# Substitutions in a nanobody designed against a flavodoxin-like protein

The target is a flavodoxin-like domain-containing protein from Bacillota: MNVGLIVYSYTGNTLSVAEKIGAALQQKGHTVTLERITAADPNPNNRAPVTLTNAPDPQPYDQLILAAPVNGFSLAMVMQAYLKSRPQLAGKPVSLFVTHAFPKAWLGGNQTIRQFKSSVEANGATVRQTGVINWMNRKREAEITALAEQFSSL

The starting nanobody, numbered sequentially along its chain, is: EVQLQASGGGLVQAGGSLRLSCAASGRTSSILAMAWFRQAPGKEREFVTAILWYSGSTSYTDSVKGRFTISRDNAKNTVYLEMNSLKPEDTAVYYCATPKYYRFGGEGDPRGYDYWGQGTQVTVSS

Predicted starting complex, target first:
Amino acid sequence: MNVGLIVYSYTGNTLSVAEKIGAALQQKGHTVTLERITAADPNPNNRAPVTLTNAPDPQPYDQLILAAPVNGFSLAMVMQAYLKSRPQLAGKPVSLFVTHAFPKAWLGGNQTIRQFKSSVEANGATVRQTGVINWMNRKREAEITALAEQFSSL
Amino acid sequence: EVQLQASGGGLVQAGGSLRLSCAASGRTSSILAMAWFRQAPGKEREFVTAILWYSGSTSYTDSVKGRFTISRDNAKNTVYLEMNSLKPEDTAVYYCATPKYYRFGGEGDPRGYDYWGQGTQVTVSS
């Protein structure tokens, strides 16, 4: 029960959710470590190729939770670059969530989670659970609480 | 990478209050959590309190609960420790620390922290 939370976050919204999930997992007796994916220029409006400055190694963990924001209709470019770097996810159970922020995001959260799942599976992992947090929803805190409970019941 | 500067210590009588600050500089976008530890002469560093940077969730060692409050100002990359009802037993050098990655439930272990401030002296007289 050595769980890795590997997270890209630009404004901190995704990290705040990940911190709550990590706390819930620890309360249920899991060993949980939070690691951050970072890039040289994390600005989502930057059109230059992504250069990762921290790309956590998932190999030490028994289970993974990966998370990133939605950018437009798609998974954030930094998380896409991480998954293209072929992190050692093969044979590992992985749960995924995305945060969906307005005004640039349409109803693209479900499409983004499907993209995320496909990319993780292409790395040889088994996707267990997925979630979408709509950051603009007035009931956002209840959604985060439910997600933390869902992911911690594994 | 991250440089930490703790300040706000001083001499205070028992029952008094102090507010400590820990300002971070350098690669501050990497901060995930901030903790306060303290060390009295001849003793090992002991955990006081921690705060998760994005959720704001806090934890406290039992001896300071109800008397100490940790808070953070993300825009200023600063954490604060409000210390009330101070006792002579609170006399120590107070250090702030931050980890490269965060282990949930492991916040009390100083070996989990990669960057440390130089500390600020708190002295509580009877």

All structures here are computed, and the effect of each substitution is inferred from the predicted interface rather than measured.

## 1. S29F

S29F, in the binder's CDR1, is predicted to be helpful. Serine and phenylalanine both make a backbone hydrogen bond to target R36, so the contacts do not explain the gain. This candidate becomes the current lead.

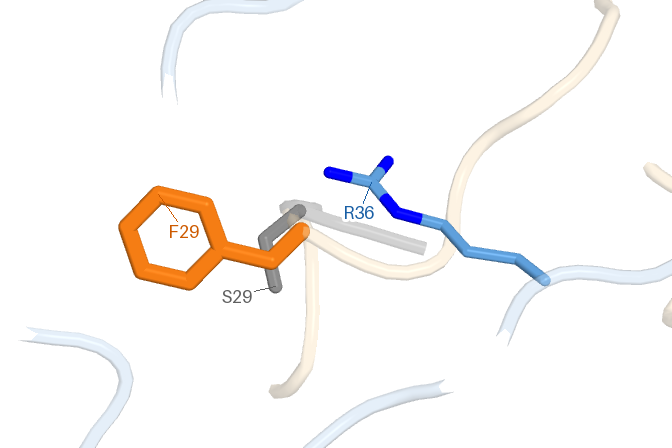
S29F beside target R36, with the old side chain gray, the new one orange and the target blue. Throughout, dashed lines are the polar contacts of just the one model drawn; some don't hold up in repeat predictions, and the text doesn't count them.

## 2. S30Q

The predicted effect of S30Q is neutral. Either side chain only grazes target R36, suggesting that this CDR1 position lies at the rim, where a longer polar group adds little. The current lead keeps S30.

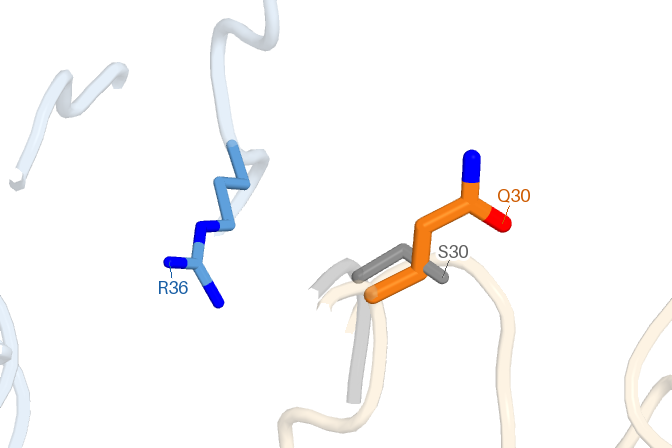
S30Q beside target R36.

## 3. Y54W and F104I

Together, Y54W and F104I are predicted to be very harmful. In CDR2, tryptophan still rests against target G12, L15 and S16, but loses tyrosine's packing on E19 and its hydrogen bonds to E19 and R36. In CDR3, isoleucine keeps target G22, Q26 and V32 while giving up E19, A23 and L34. Either loss could be responsible, and neither substitution is kept.

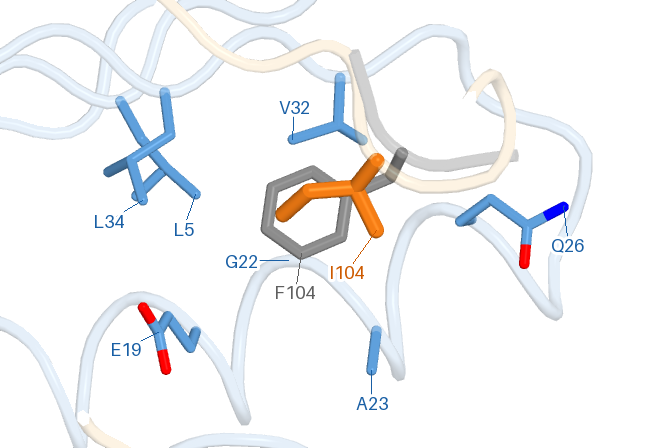
F104I among target E19, G22, A23, Q26, V32 and L34.

## 4. F104L

F104L alone has a strongly negative predicted effect. Phenylalanine spans a target helix (E19, G22, A23, Q26) and the adjacent strand (V32, L34). Leucine preserves the backbone hydrogen bond with V32 but packs only against G22 and V32. Hydrophobicity alone seems insufficient without the ring's reach, and F104 stays.

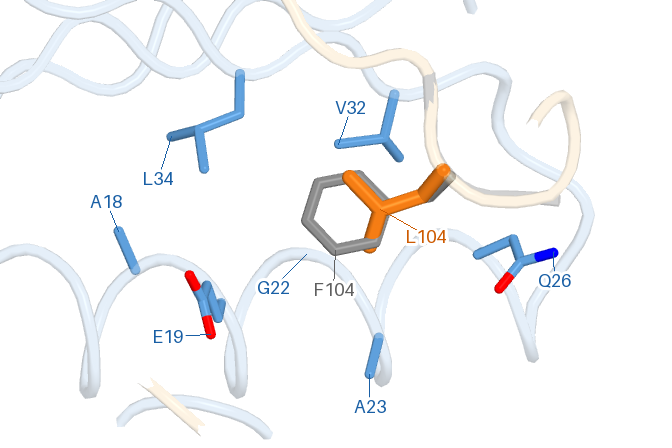
F104L among target E19, G22, A23, Q26, V32 and L34.

## 5. S57G and G106A

For S57G with G106A, the predicted effect is positive. Neither position touches the target consistently, before or after, and binder S55 even stops packing against target E19. The contacts offer no explanation, although moving glycines could alter the shapes that CDR2 and CDR3 prefer. Both substitutions enter the current lead.

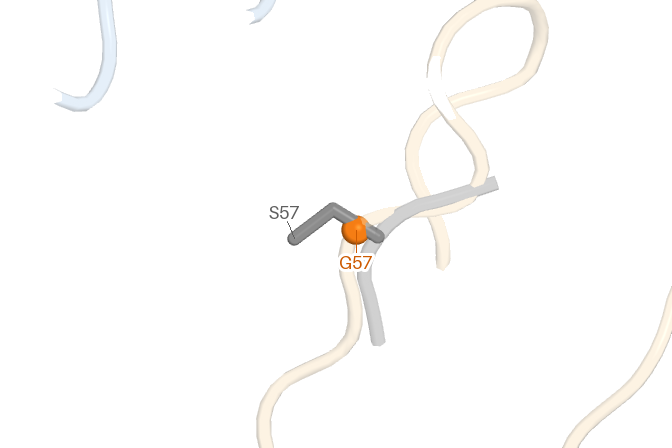
S57G, with no target residue near enough to draw.

## 6. Y54F

Y54F is predicted to be harmless. Removing the hydroxyl costs the hydrogen bond to target R36, but the ring still covers G12, L15, S16 and E19, and the backbone still bonds to E19. Binder S55 also regains its packing there. The hydroxyl therefore looks dispensable, though with nothing gained overall, the current lead retains Y54.

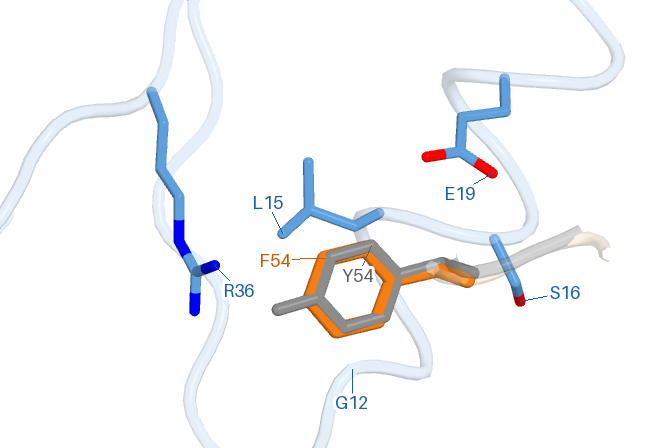
Y54F with target G12, L15, S16, E19 and R36.

## 7. L52F

The predicted effect of L52F, in CDR2, is negative. Both side chains lie against target E19, but with phenylalanine present, binder Y54 loses its own packing on that residue. The larger ring may crowd its neighbour, so a substitution can do damage while keeping its own contact. L52 stays.

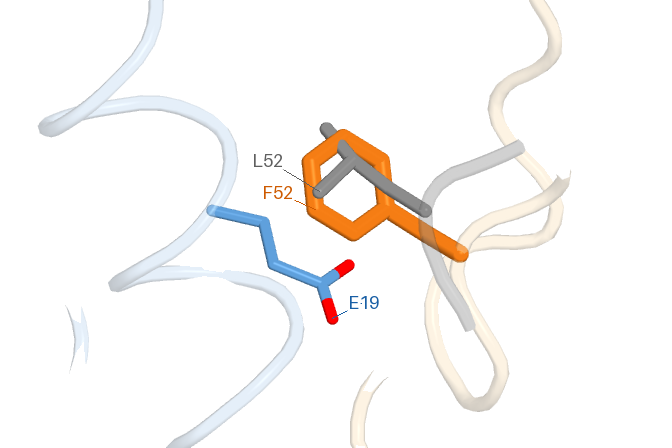
L52F beside target E19.

## 8. S55R and G112A

Combining S55R with G112A is predicted to be helpful. Arginine gives up serine's side-chain hydrogen bond to target E19 but keeps the backbone one. It lies along target S16, E19 and K20, hydrogen bonds to S16 and forms a salt bridge with E141, which plausibly offsets the nearby positive charge of K20. Elsewhere, binder W53 gains a backbone hydrogen bond to target E19, and binder F104 loses target L34.

Position 112 makes no lasting contact, so arginine is the likelier contributor, but no candidate separates them. Both join the current lead.

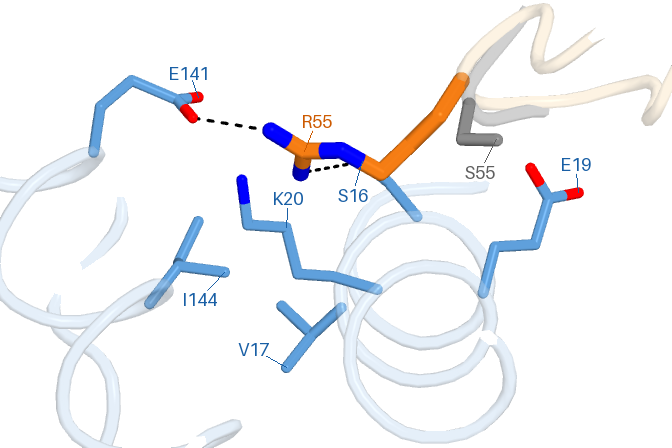
S55R with target S16, E19, K20 and E141.

## 9. L52I and Y102Q

L52I with Y102Q is predicted to be harmful. Isoleucine still meets target E19, and glutamine keeps the backbone pairing with target L34. The differences lie elsewhere: binder F29 and L32 lose the contacts they have by now with target T38 and L15, and binder W53 loses its bond to E19, although F104 recovers target L34. This hints at a shifted fit that cannot be assigned to either substitution, and both are dropped.

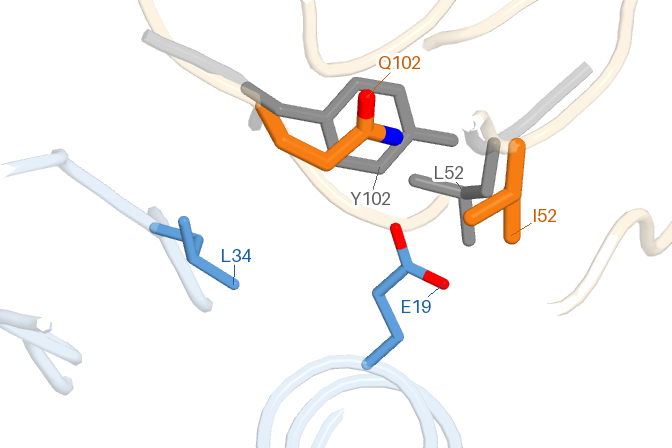
Y102Q and L52I with target E19 and L34.

## 10. L52Y and Y54R

L52Y plus Y54R has a strongly negative predicted effect. No reliable binding arrangement emerges, so the new contacts are unknown. A bulkier residue beside target E19 and a charge where Y54 covered target G12, L15 and S16, near positive R36, could each be disruptive. The current lead stands.

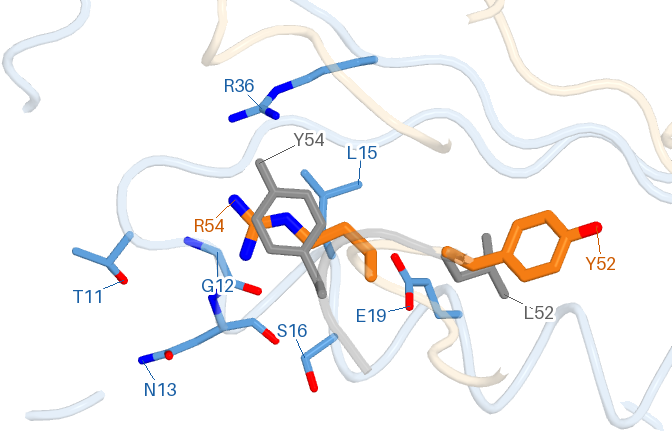
Y54R and L52Y laid onto the earlier pose, near target G12, L15, S16, E19 and R36.

## 11. Y102D

Y102D is predicted to be very harmful. Tyrosine pairs its backbone with target L34, whereas the aspartate candidate cannot be placed with confidence. Aspartate generally favors strand geometry poorly and might also be repelled by target E35, so even a backbone contact may depend on its side chain. Y102 stays.

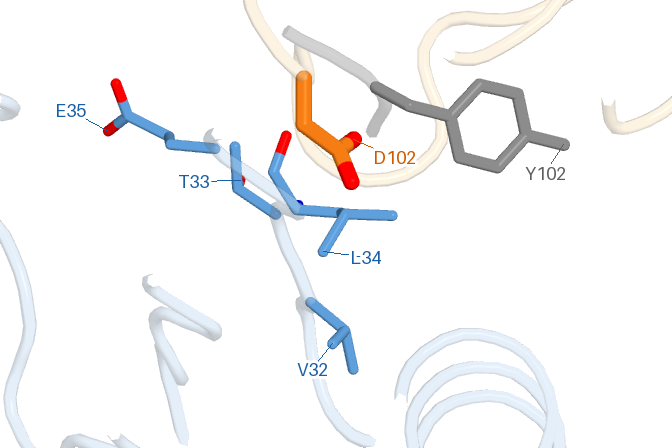
Y102D laid onto the earlier pose, beside target V32, T33, L34 and E35.

## 12. L32T and G105S

With L32T and G105S, the predicted effect is strongly negative. In CDR1, leucine reaches target L15, L34 and R36, while the shorter, more polar threonine reaches only R36. Position 105 merely brushes target Q26, and also T31 as serine. Lost hydrophobic packing is the more apparent cause, though it is not isolated. Neither substitution is kept.

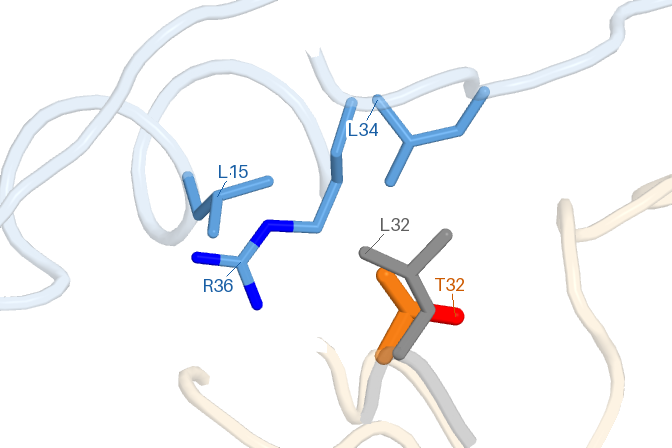
L32T with target L15, L34 and R36.

## 13. F29Y and F104M

The pair F29Y and F104M is predicted to be very harmful. Tyrosine remains against target T38 but loses the backbone hydrogen bond to R36. Methionine holds target G22, Q26 and V32 but misses A23, as isoleucine and leucine did. That fits a need for the ring at 104, although F29Y may share the blame. Both are discarded.

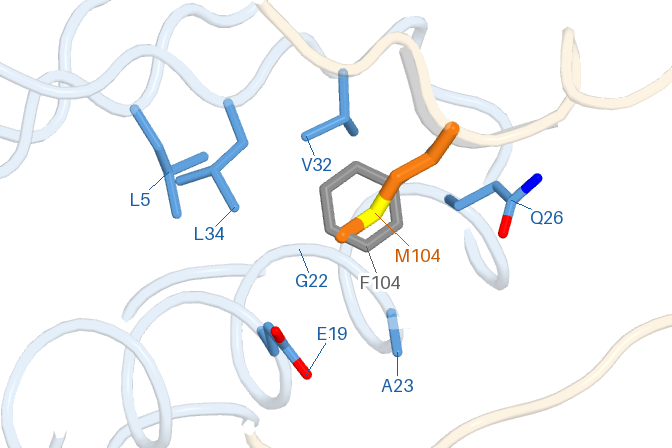
F104M among target G22, A23, Q26 and V32.

## 14. F29E

F29E has a neutral predicted effect. Glutamate loses the packing against target T38 and keeps the backbone hydrogen bond to R36. The earlier gain over serine thus seems not to require an aromatic ring. The current lead keeps F29.

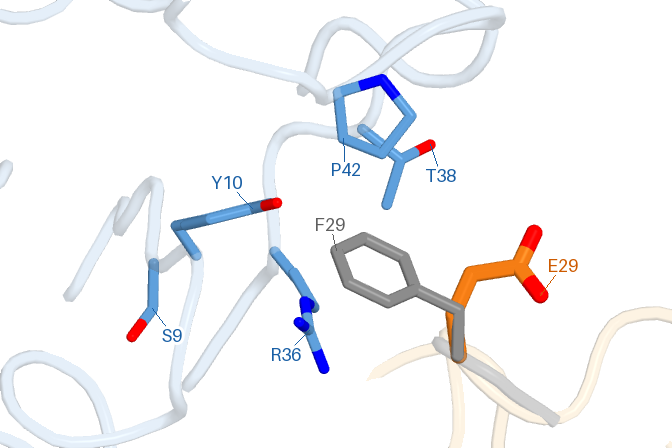
F29E near target R36 and T38.

## 15. F29Y and G56V

F29Y with G56V is predicted to be very harmful. This time tyrosine preserves the contacts with target R36 and T38. Valine loses glycine's faint touch on target E19, while binder W53 and R55 lose hydrogen bonds to target E19 and S16, respectively. CDR2 may need glycine's backbone freedom, but neither substitution is tested alone, and neither is carried forward.

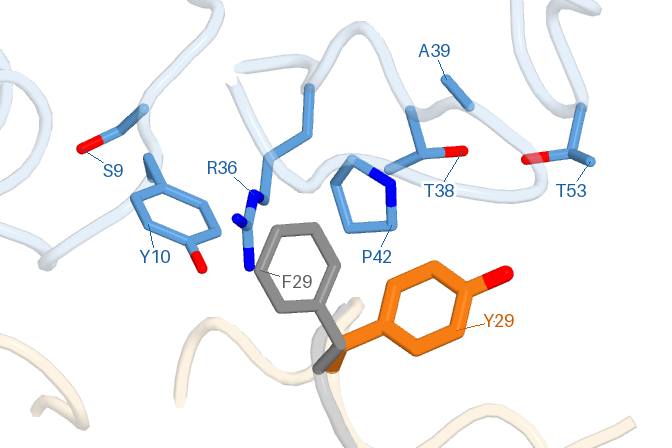
F29Y near target R36 and T38.

## 16. Y54F and F104R

The predicted effect of Y54F with F104R is strongly negative, and the complex is too uncertain for contacts to be read. Since Y54F was harmless in an earlier lead, suspicion falls on arginine, whose charge probably suits the largely nonpolar surface of target G22, A23 and V32 poorly. The current lead is unchanged.

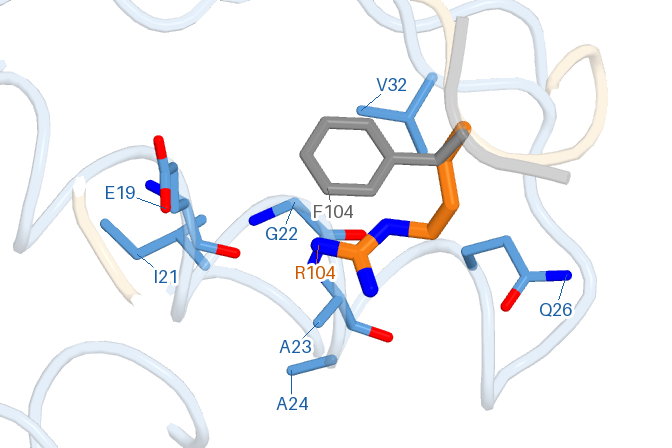
F104R laid onto the earlier pose, near target G22, A23, Q26 and V32.

## 17. S30L

S30L is predicted to be harmless. Like serine, leucine only skims target R36 and T38. With glutamine also tolerated, this position appears to have little chemical preference, and S30 remains.

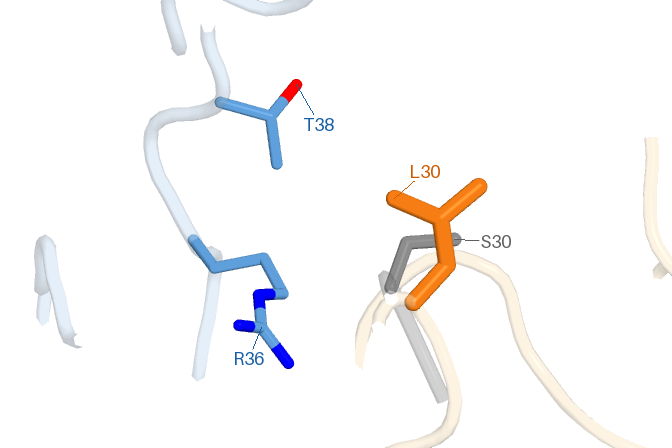
S30L beside target R36 and T38.

## 18. Y54M and Y101F

For Y54M with Y101F, the predicted effect is neutral. Methionine keeps the packing on target G12, L15, S16 and E19 and the backbone bond to E19, losing the hydrogen bond to R36. Meanwhile, binder I31 gains a backbone bond to target R36. Phenylalanine at 101 rests on target T33 and E35 just as tyrosine does. Packing seems to matter more than either hydroxyl, but the pair is not adopted.

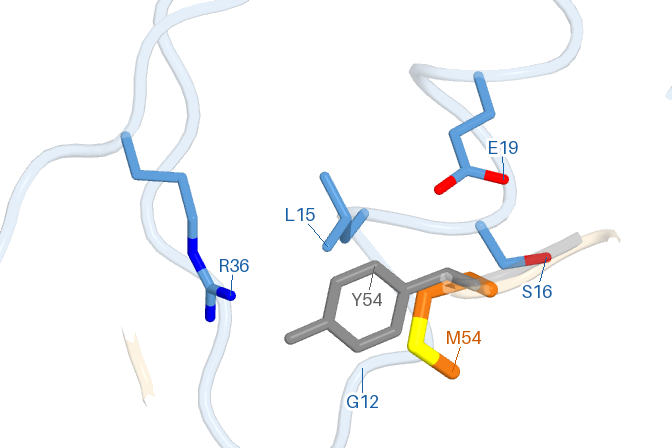
Y54M with target G12, L15, S16, E19 and R36.

## What this target wants from a binder

The best design carries S29F, S55R, S57G, G106A and G112A. Their combined predicted effect is strongly positive, and the interface is modelled with confidence.

Its sequence is: EVQLQASGGGLVQAGGSLRLSCAASGRTFSILAMAWFRQAPGKEREFVTAILWYRGGTSYTDSVKGRFTISRDNAKNTVYLEMNSLKPEDTAVYYCATPKYYRFGAEGDPRAYDYWGQGTQVTVSS

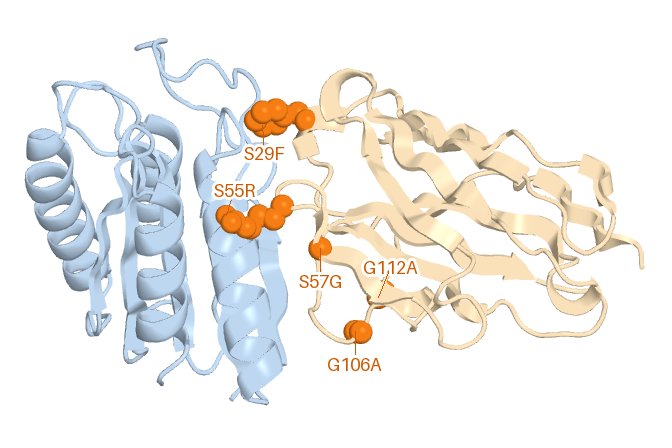
The final complex, with the target pale blue, the binder pale orange and side chains that differ from the start as orange spheres.

In CDR3, the predictions favor backbone pairing of binder Y102 and F104 with target L34 and V32, and an aromatic ring at 101 over target T33 and E35. The clearest preference is for phenylalanine at 104, bridging that strand and the helix around target G22, A23 and Q26.

In CDR2, they favor a cluster around target E19: leucine at 52, an uncharged packing residue at 54 (tyrosine, phenylalanine or methionine) and, judging from paired substitutions, glycine at 56 and arginine at 55, which reaches target S16 and E141. In CDR1, leucine at 32 appears to supply useful hydrophobic cover for target L15 and L34. Position 29 accepts phenylalanine or glutamate, and position 30 is permissive.

The predictions disfavor replacing F104, putting aspartate at 102 or enlarging L52 to a ring. Tryptophan or arginine at 54, tyrosine at 29, threonine at 32, isoleucine at 52, valine at 56 and glutamine at 102 also merit caution, although each appears only alongside another substitution.